# Fitting a nanobody to a DNA polymerase beta-like domain

How does a binder cover exposed aromatic and aliphatic side chains without stranding the charged groups beside them? That is the problem posed by this largely helical site on a Chloroflexota protein, a DNA polymerase beta-like N-terminal domain-containing protein. All structures and binding effects described here are computed predictions, not measurements.

Target sequence: MSNEEISSIFRELADLLIQKKENWFKIRSYRKVADEIDKLPVDLSVLSNENRLREIPGVGDAIEKKIKEILTTGKLQLIERLKSEIEEELIEKPR

Starting nanobody: QVQLQESGGGLVQAGGSLRLSCAASGRTSGISIMGWFRQAPGKEREFVAAIVRSLGIIYDADSVKGRFAISRDNAKNTVYLQMNSLKPEDTAVYYCAADAYVRIGGYHQWHLYWGQGTQVTVSS

Predicted structure:
């Protein structure tokens, strides 16, 4: 999975969090991580295998776990949950 | 690349109102979220309110909920902060902020821009 595919997942997460009215700082943290992933000179999988994900600016414990989930499963389950929650909210409170 | 200009600060008595404005200029097409932070003497800068430019979604800090209202005029690239029922504890420098997706150094990336700040002083 390419770095660009992974950074795109984090940008999608940020967009979903905007729709959920999440904290602006949390939204910004995911956007910043996506930007830093795009700048990397090496694949994220290499950094993960070397236990070096925390060297990436903005990557702490929670984001490291998300990167590992994406690298191992090809997706992020939080995204699927947020999409489902947003869809349910539209059905229950239509505009 | 993006410049933010605040206006509307000043001295006001407790219980009064002020309206802050922040106009964005320069490369404004990438702006996603605009908002306000404040910093009182000896304290860290704290979030006040923000609005998503395209969707109109609003975020408020609990400390100002029900008293402050953020709004936007997208045609003018401007956000407003209506501050009502002001308290001495609201005394601070108020900073406009904009989070924008811009091209820097060959990459499109998110960058947080800041205004110079405007002083709000609430006297008892």
């Amino acid at each position: 999975m390419s770095n660009e595919e992974i950074s795109s997942i984090f940008r999608e997460l940020a967009d979903l969090l905007i729709q959920k009215k999440e904290n602006w700082f949390k939204i910004r943290s995911y956007r910043k991580v996506a930007d830093e992933i795009d700048k990397l000179p090496v694949d994220l999988s290499v950094l993960s295998n070397e236990n070096r994900l925390r060297e990436i600016p903005g990557v702490g414990d929670a984001i490291e776990k998300k990167i590992k989930e994406i690298l191992t499963t090809g997706k992020l389950q939080l995204i699927e949950r947020l999409k489902s929650e947003i869809e349910e909210e539209l059905i229950e409170k239509p505009r | 690349q993006v410049q933010l200009q605040e206006s509307g600060g000043g001295l006001v008595q407790a219980g009064g109102s002020l309206r802050l404005s922040c106009a964005a200029s320069g490369r404004t097409s990438g702006i996603s979220i605009m908002g306000w932070f404040r910093q009182a003497p000896g304290k860290e800068r704290e979030f006040v309110a923000a609005i998503v430019r395209s969707l109109g979604i609003i975020y408020d800090a609990d400390s100002v909920k029900g008293r402050f209202a953020i709004s936007r005029d997208n045609a003018k690239n401007t956000v407003y902060l209506q501050m009502n029922s002001l308290k001495p504890e609201d005394t601070a420098v108020y900073y406009c902020a904009a989070d924008a997706y811009v091209r820097i150094g060959g990459y499109h990336q998110w960058h947080l821009y800041w205004g110079q700040g405007t002083q709000v002083t609430v006297s008892s």

Numbering runs sequentially along each chain, without an antibody scheme. Each candidate is made from and compared with the reference, the best design so far. Mutations are always in the nanobody, whose binding loops are CDR1, CDR2 and CDR3.

At the outset, nanobody residues I33, F37, F47, A50 and L112 surround the target's W24. CDR2 lies over the target's I18 and K21, while CDR3 reaches its R28, R31, D35 and K39.

## The flanks of the site

What happens when Y59F and Y107G replace two tyrosines? In CDR2, Y59 hydrogen-bonds to the target's I18 backbone and rests against K21 and E22; in CDR3, Y107 leans on the target's K39. Predicted binding is about the same, so the reference stays. F59 loses the hydrogen bond but touches the target's I18, K21, E22 and I27, while G107 makes no lasting contact. Extra nonpolar contact may offset the losses.

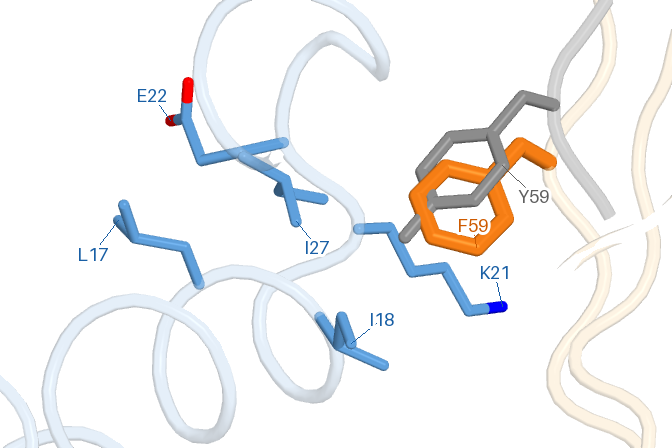
Y59F near the target's I18, K21, E22 and I27, with the old side chain gray, the new one orange and target residues blue. Here and below, any dashes link polar atoms that lie close in one sampled model; the description keeps to bonds found in a majority of the models.

Does the length of an amide side chain matter in Q109N? Q109, in CDR3, lies against the target's D35 and hydrogen-bonds to K39. The modelled interaction gets far weaker, and the mutation is dropped. The candidate cannot be placed reliably on the target. Asparagine's shorter reach or different backbone preferences may disturb the loop, but there are no trustworthy contacts to confirm either.

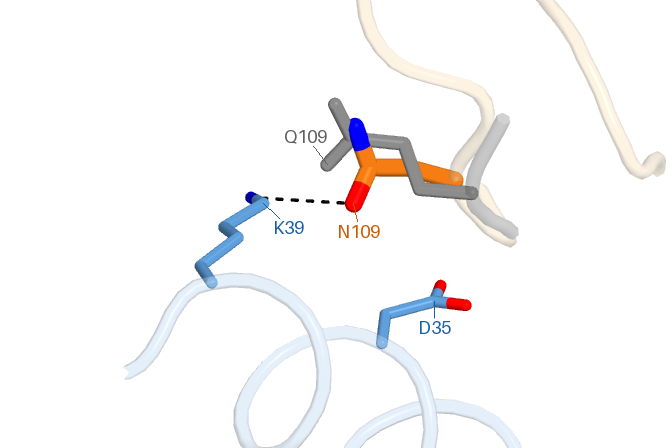
Q109N with the target's D35 and K39.

## CDR1 and its neighbors

How do I33M and T58, introduced by I58T, fare together? I33 in CDR1 touches the target's W24, and I58 in CDR2 has no lasting contact. This candidate is predicted to bind more tightly and becomes the reference. M33 reaches both I18 and W24 on the target, and T58 forms a backbone hydrogen bond with its K21. A longer, flexible side chain plausibly suits this hydrophobic patch, though either mutation could be responsible.

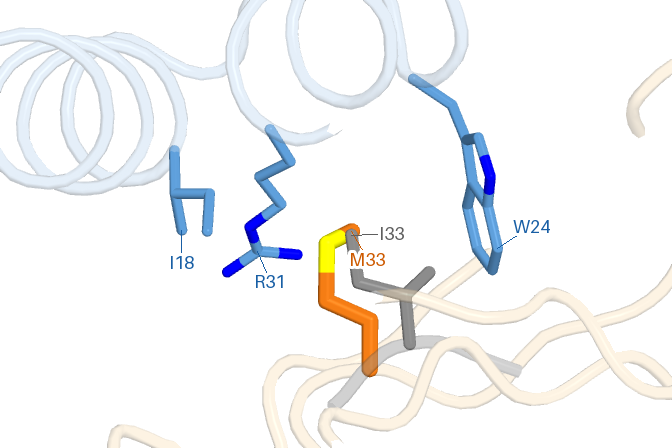
I33M with the target's I18, W24 and R31.

What about the more hydrophobic pair S32V and L112F? S32 hydrogen-bonds to the target's R31, while L112 in CDR3 sits against its W24 and R28. Predicted binding is much weaker, and neither mutation is kept. No dependable binding arrangement emerges. Valine cannot make serine's side-chain hydrogen bond, and phenylalanine may crowd W24, but the two effects cannot be separated.

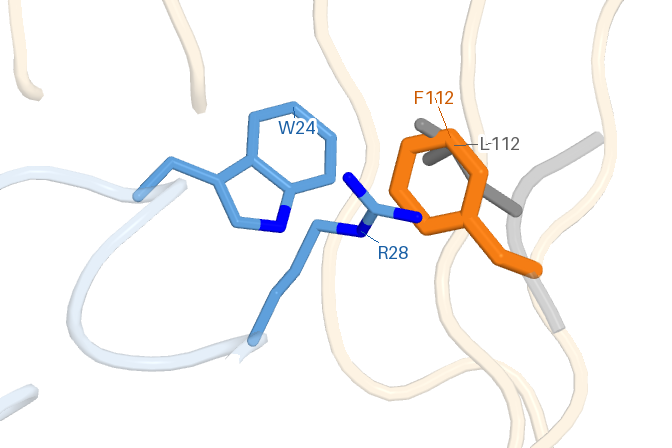
L112F with the target's W24 and R28.

What does a negative charge do in S32D? The serine being replaced is the hydrogen-bond partner of the target's R31. The modelled interaction gets stronger, and D32 joins the reference. It forms a salt bridge with R31. Because this is the only mutation, the gain is its own, most likely from pairing a carboxylate with arginine's positive charge.

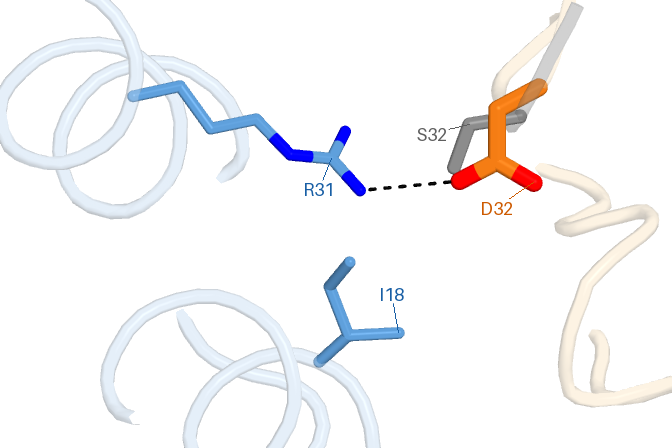
S32D with the target's I18 and R31.

## Along CDR3 and CDR2

Does H111Q register at the fringe of the interface? H111, in CDR3, only grazes the target's R28. The candidate is predicted to bind more tightly, so Q111 is carried forward. It too merely brushes R28. Elsewhere, framework residue W114 gains the target's F25, while M33 loses the target's I18 and Q109 loses D35 and K39. These contacts do not readily explain the gain.

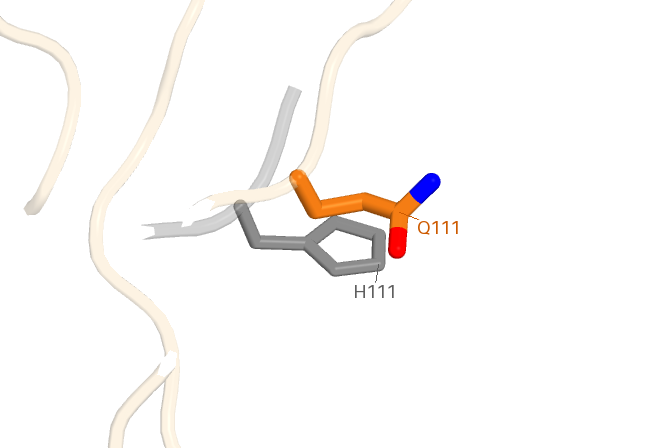
H111Q, with no target residue close enough to be drawn.

What follows when I57F, Y59S and W110M redistribute the aromatic rings? I57 touches the target's I18, Y59 its K21, and W110 its R31. The modelled interaction gets much weaker, and all three are discarded. F57 and M110 keep those partners, but S59 only skims K21 and E22, and the nanobody's L55 loses I18. Removing broad rings from positions 59 and 110 may cost too much surface contact, although F57 could also contribute.

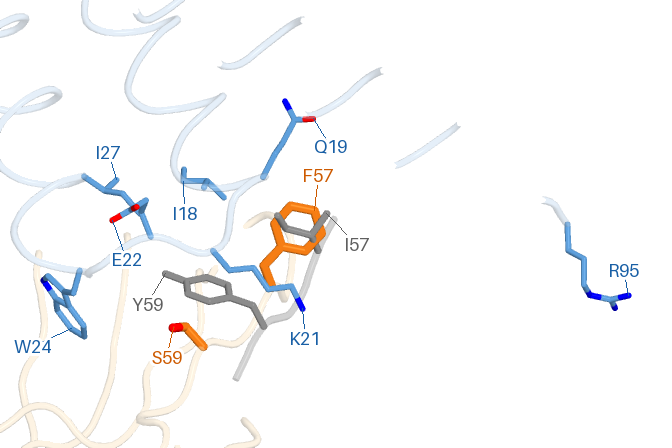
Y59S and I57F with target residues including I18, Q19, K21 and E22.

How does CDR2 respond to I57L and T58D? In the reference, I57 contacts the target's I18, and T58 now has only a faint contact with K21. Predicted binding hardly changes, and the reference is retained. L57 meets the target's Q19 instead, while D58 stays marginal to K21. An acid near a lysine apparently offers little when no salt bridge forms.

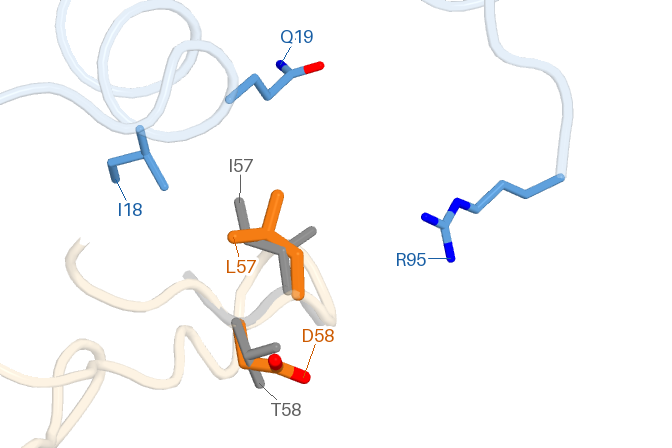
I57L and T58D with the target's I18, Q19 and R95.

## Around the target's I18, W24 and R31

What is the effect of combining D32F with A97T? D32 makes the salt bridge to the target's R31, and A97, at the base of CDR3, touches its W24. This candidate is predicted to bind far more weakly and is set aside. Its position on the target is too uncertain to read contacts from. Phenylalanine removes the charge that complements R31, and branched threonine may fit poorly beside W24; either could account for the result.

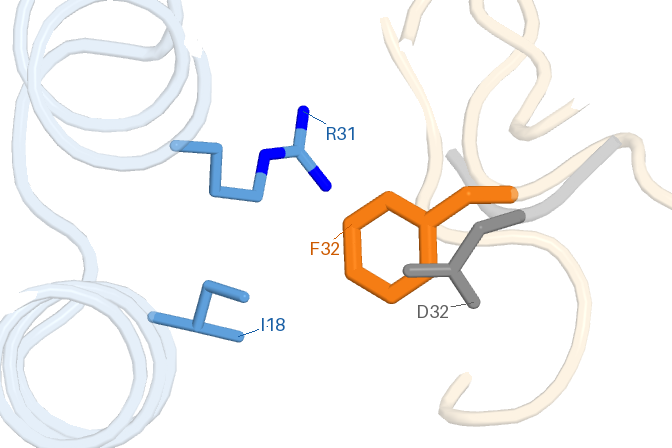
D32F with the target's I18 and R31.

Where do M33I, L55S and H108N lead? M33 rests on the target's W24, L55 touches its I18, and H108 grazes its D35. The modelled interaction gets weaker, so the reference stands. I33 contacts both I18 and W24, N108 brushes the target's R11 and D35, and Q109 regains its partners. However, S55 has no lasting contact, and the nanobody's V52 and I57 both lose I18. Thinner CDR2 coverage of that hydrophobic residue is one possible cause.

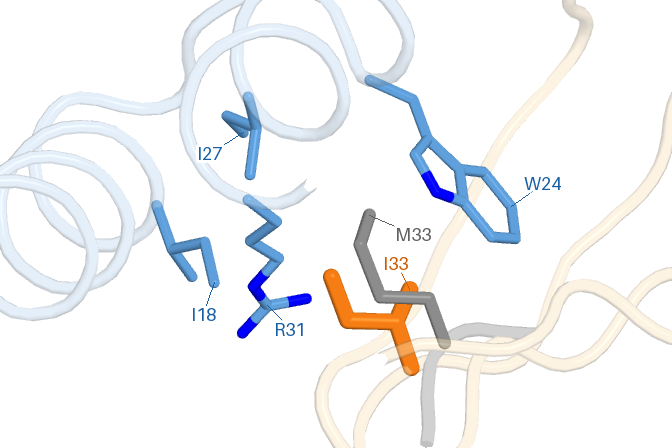
M33I with the target's I18, W24, I27 and R31.

What does a backbone constraint do in S54P? S54, in CDR2, makes only glancing contact with the target's R31. The modelled interaction is essentially unchanged, and proline is not adopted. P54 has no lasting target contact. L55 and I57 come away from the target's I18, while Q109 regains D35 and its hydrogen bond to K39, so losses on one flank may balance gains on the other.

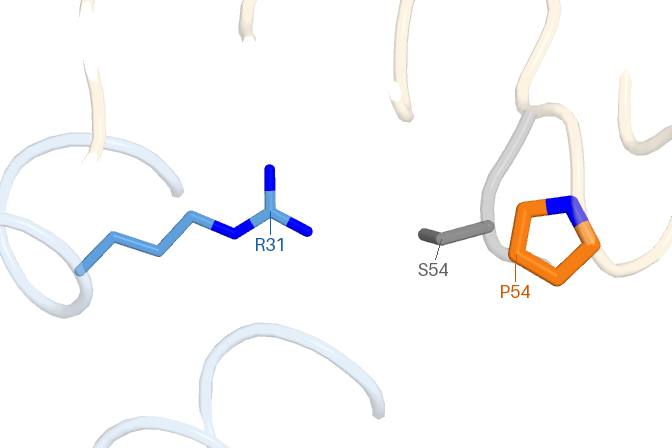
S54P with the target's R31.

How do A50T, L55E and L112M play out? A50 and L112 both touch the target's W24, L112 also meets its R28, and L55 lies against its I18. Predicted binding becomes much weaker, and none is carried forward. T50 and M112 keep the same partners, but E55 makes no lasting contact and the nanobody's V52 loses I18. A charge beside the hydrophobic patch, or a poorer fit around W24, might be responsible.

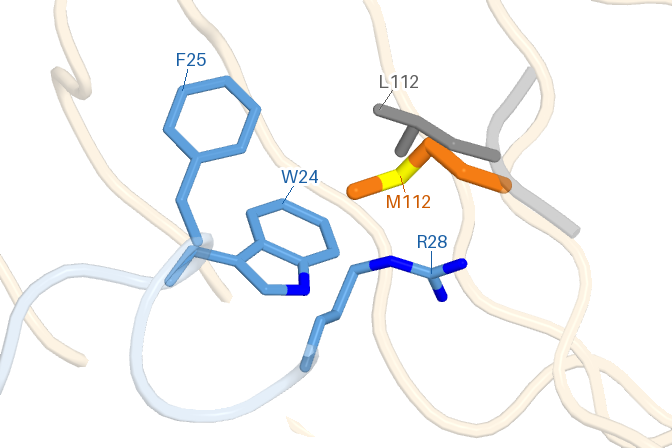
L112M with the target's W24, F25 and R28.

What comes of S54G, Y59W and W110Y, which swap two ring types and trim a serine? S54 brushes the target's R31, Y59 rests on its K21, and W110 lies against R31. The modelled interaction gets stronger, and all three enter the reference. G54 makes no lasting contact, but W59 covers the target's I18 and K21 and hydrogen-bonds to the E22 backbone. Y110 keeps R31 and makes a backbone hydrogen bond to the target's D35.

Elsewhere, D99 adds a salt bridge to the target's R31, M33 regains I18 and Q109 meets D35, though L55 loses I18. Tryptophan's broad ring and NH donor plausibly suit position 59, but no mutation can be credited alone.

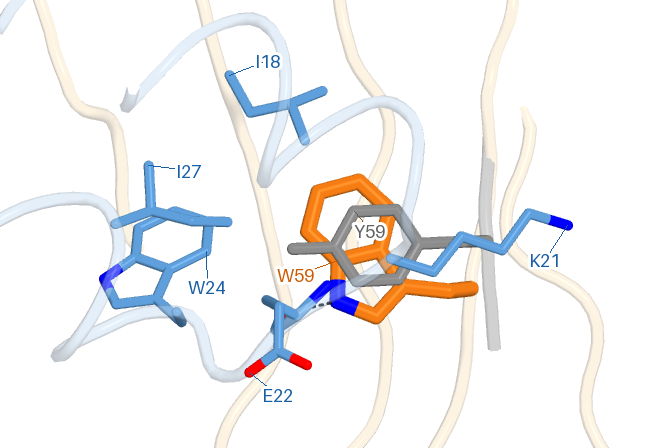
Y59W with the target's I18, K21, E22, W24 and I27.

## Facing the charged helix

What does proline do within CDR3, as Y110P? Y110 lies along the target's R31 and bonds to D35 through its backbone. The candidate is predicted to bind far more weakly, and tyrosine stays. P110 touches the target's K32 and D35 instead, the backbone bond disappears, and Q109 loses its hydrogen bond to the target's K39. Proline has neither an aromatic face nor a backbone NH, and it probably reshapes the loop as well.

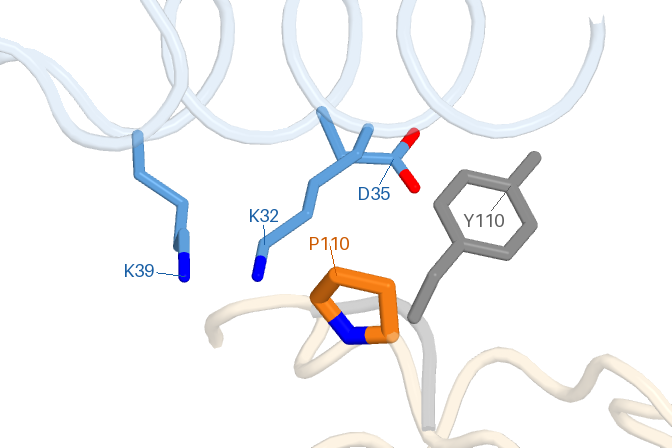
Y110P with the target's K32, D35 and K39, the old binder laid onto the new pose.

Does adding a long, positive side chain through G30R matter? G30, in CDR1, has no lasting target contact. Predicted binding stays about level, leaving the reference in place. R30 finds no steady partner either, which suggests that it lies outside the working interface.

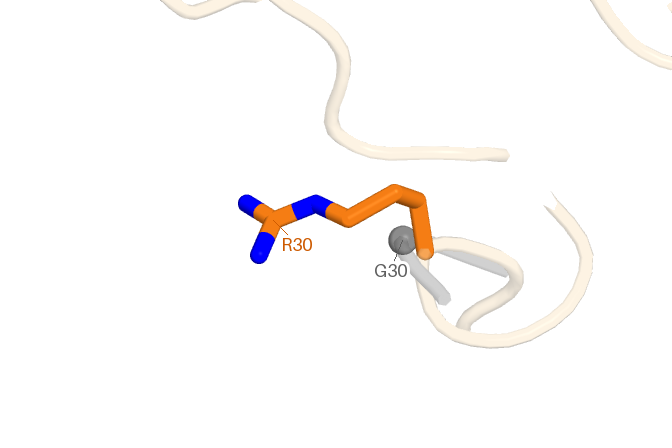
G30R, with no target residue close enough to be drawn.

How about H108R together with Y110F? H108 skims the target's R11 and D35, while Y110 has its R31 contact and backbone bond to D35. The modelled interaction is neither clearly stronger nor weaker, and the pair is not kept. R108 only grazes D35, with no salt bridge. F110 preserves both of tyrosine's interactions, suggesting that the hydroxyl is dispensable.

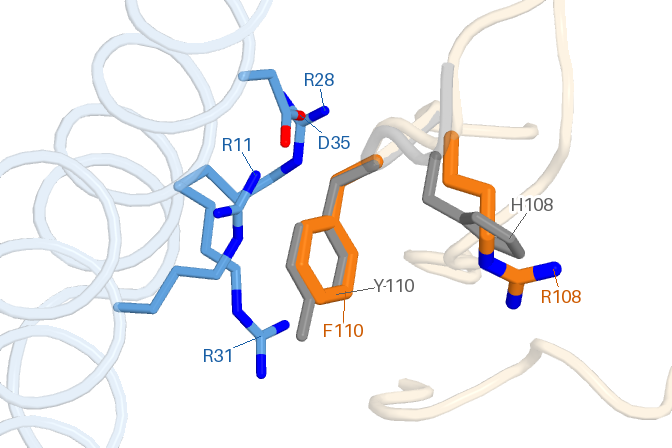
Y110F and H108R with the target's R11, R28, R31 and D35.

What happens when D99Y exchanges an acid for a ring? D99, in CDR3, forms salt bridges with the target's R28 and R31. The modelled interaction gets far weaker, so aspartate remains. Y99 still touches both arginines but cannot balance their charge, and the nanobody's V52 loses the target's I18. Contact alone seems a poor substitute for ion pairing here.

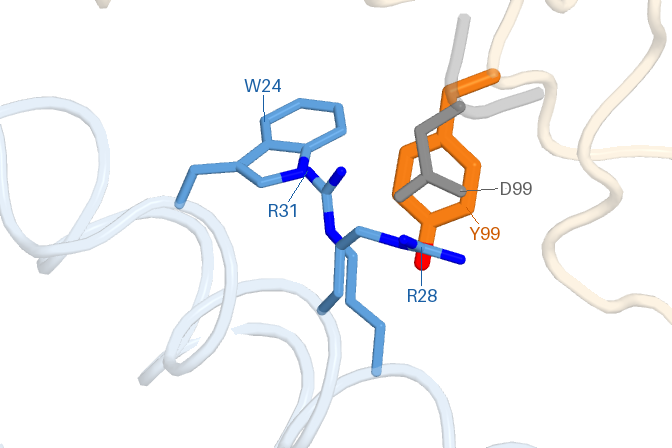
D99Y with the target's W24, R28 and R31.

## The whole interface

The best design overall carries S32D, I33M, S54G, I58T, Y59W, W110Y and H111Q. It is predicted to bind far more tightly than the starting nanobody, and its interface is modelled with confidence.

Final nanobody: QVQLQESGGGLVQAGGSLRLSCAASGRTSGIDMMGWFRQAPGKEREFVAAIVRGLGITWDADSVKGRFAISRDNAKNTVYLQMNSLKPEDTAVYYCAADAYVRIGGYHQYQLYWGQGTQVTVSS

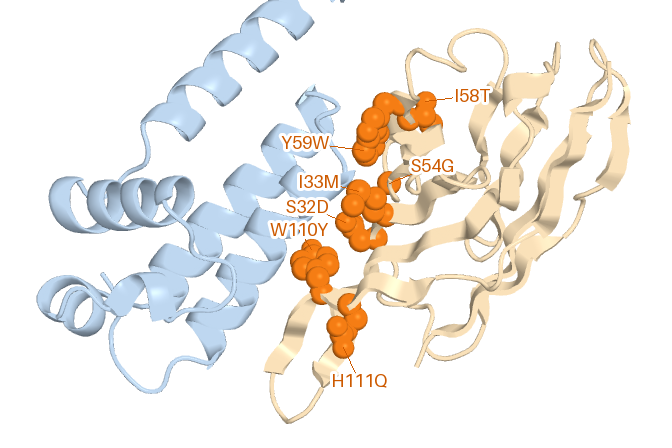
The whole final complex, with the target pale blue, the binder pale orange and side chains that differ from the start as orange spheres.

What does this target want from a binder? The predictions favor acids at nanobody positions 32 and 99, facing the target's R31 and R28. They also favor a nonpolar enclosure for its W24 and F25, built from M33, F37, F47, A50, A97, L112 and W114, with M33, V52 and W59 covering the target's I18.

On the flanks, the favored designs have an aromatic ring at 59 beside the target's K21, and another at 110 against R31, with a backbone free to bond to D35. Glutamine is preferred to asparagine at 109 and to histidine at 111, for reasons the contacts leave uncertain.

The predictions argue against losing either acid, placing proline at 110, or shortening Q109. Combinations that alter the residues around the target's W24, or make L55 polar, call for caution, although the individual culprits are unknown. Added charges that find no salt-bridge partner bring no predicted benefit.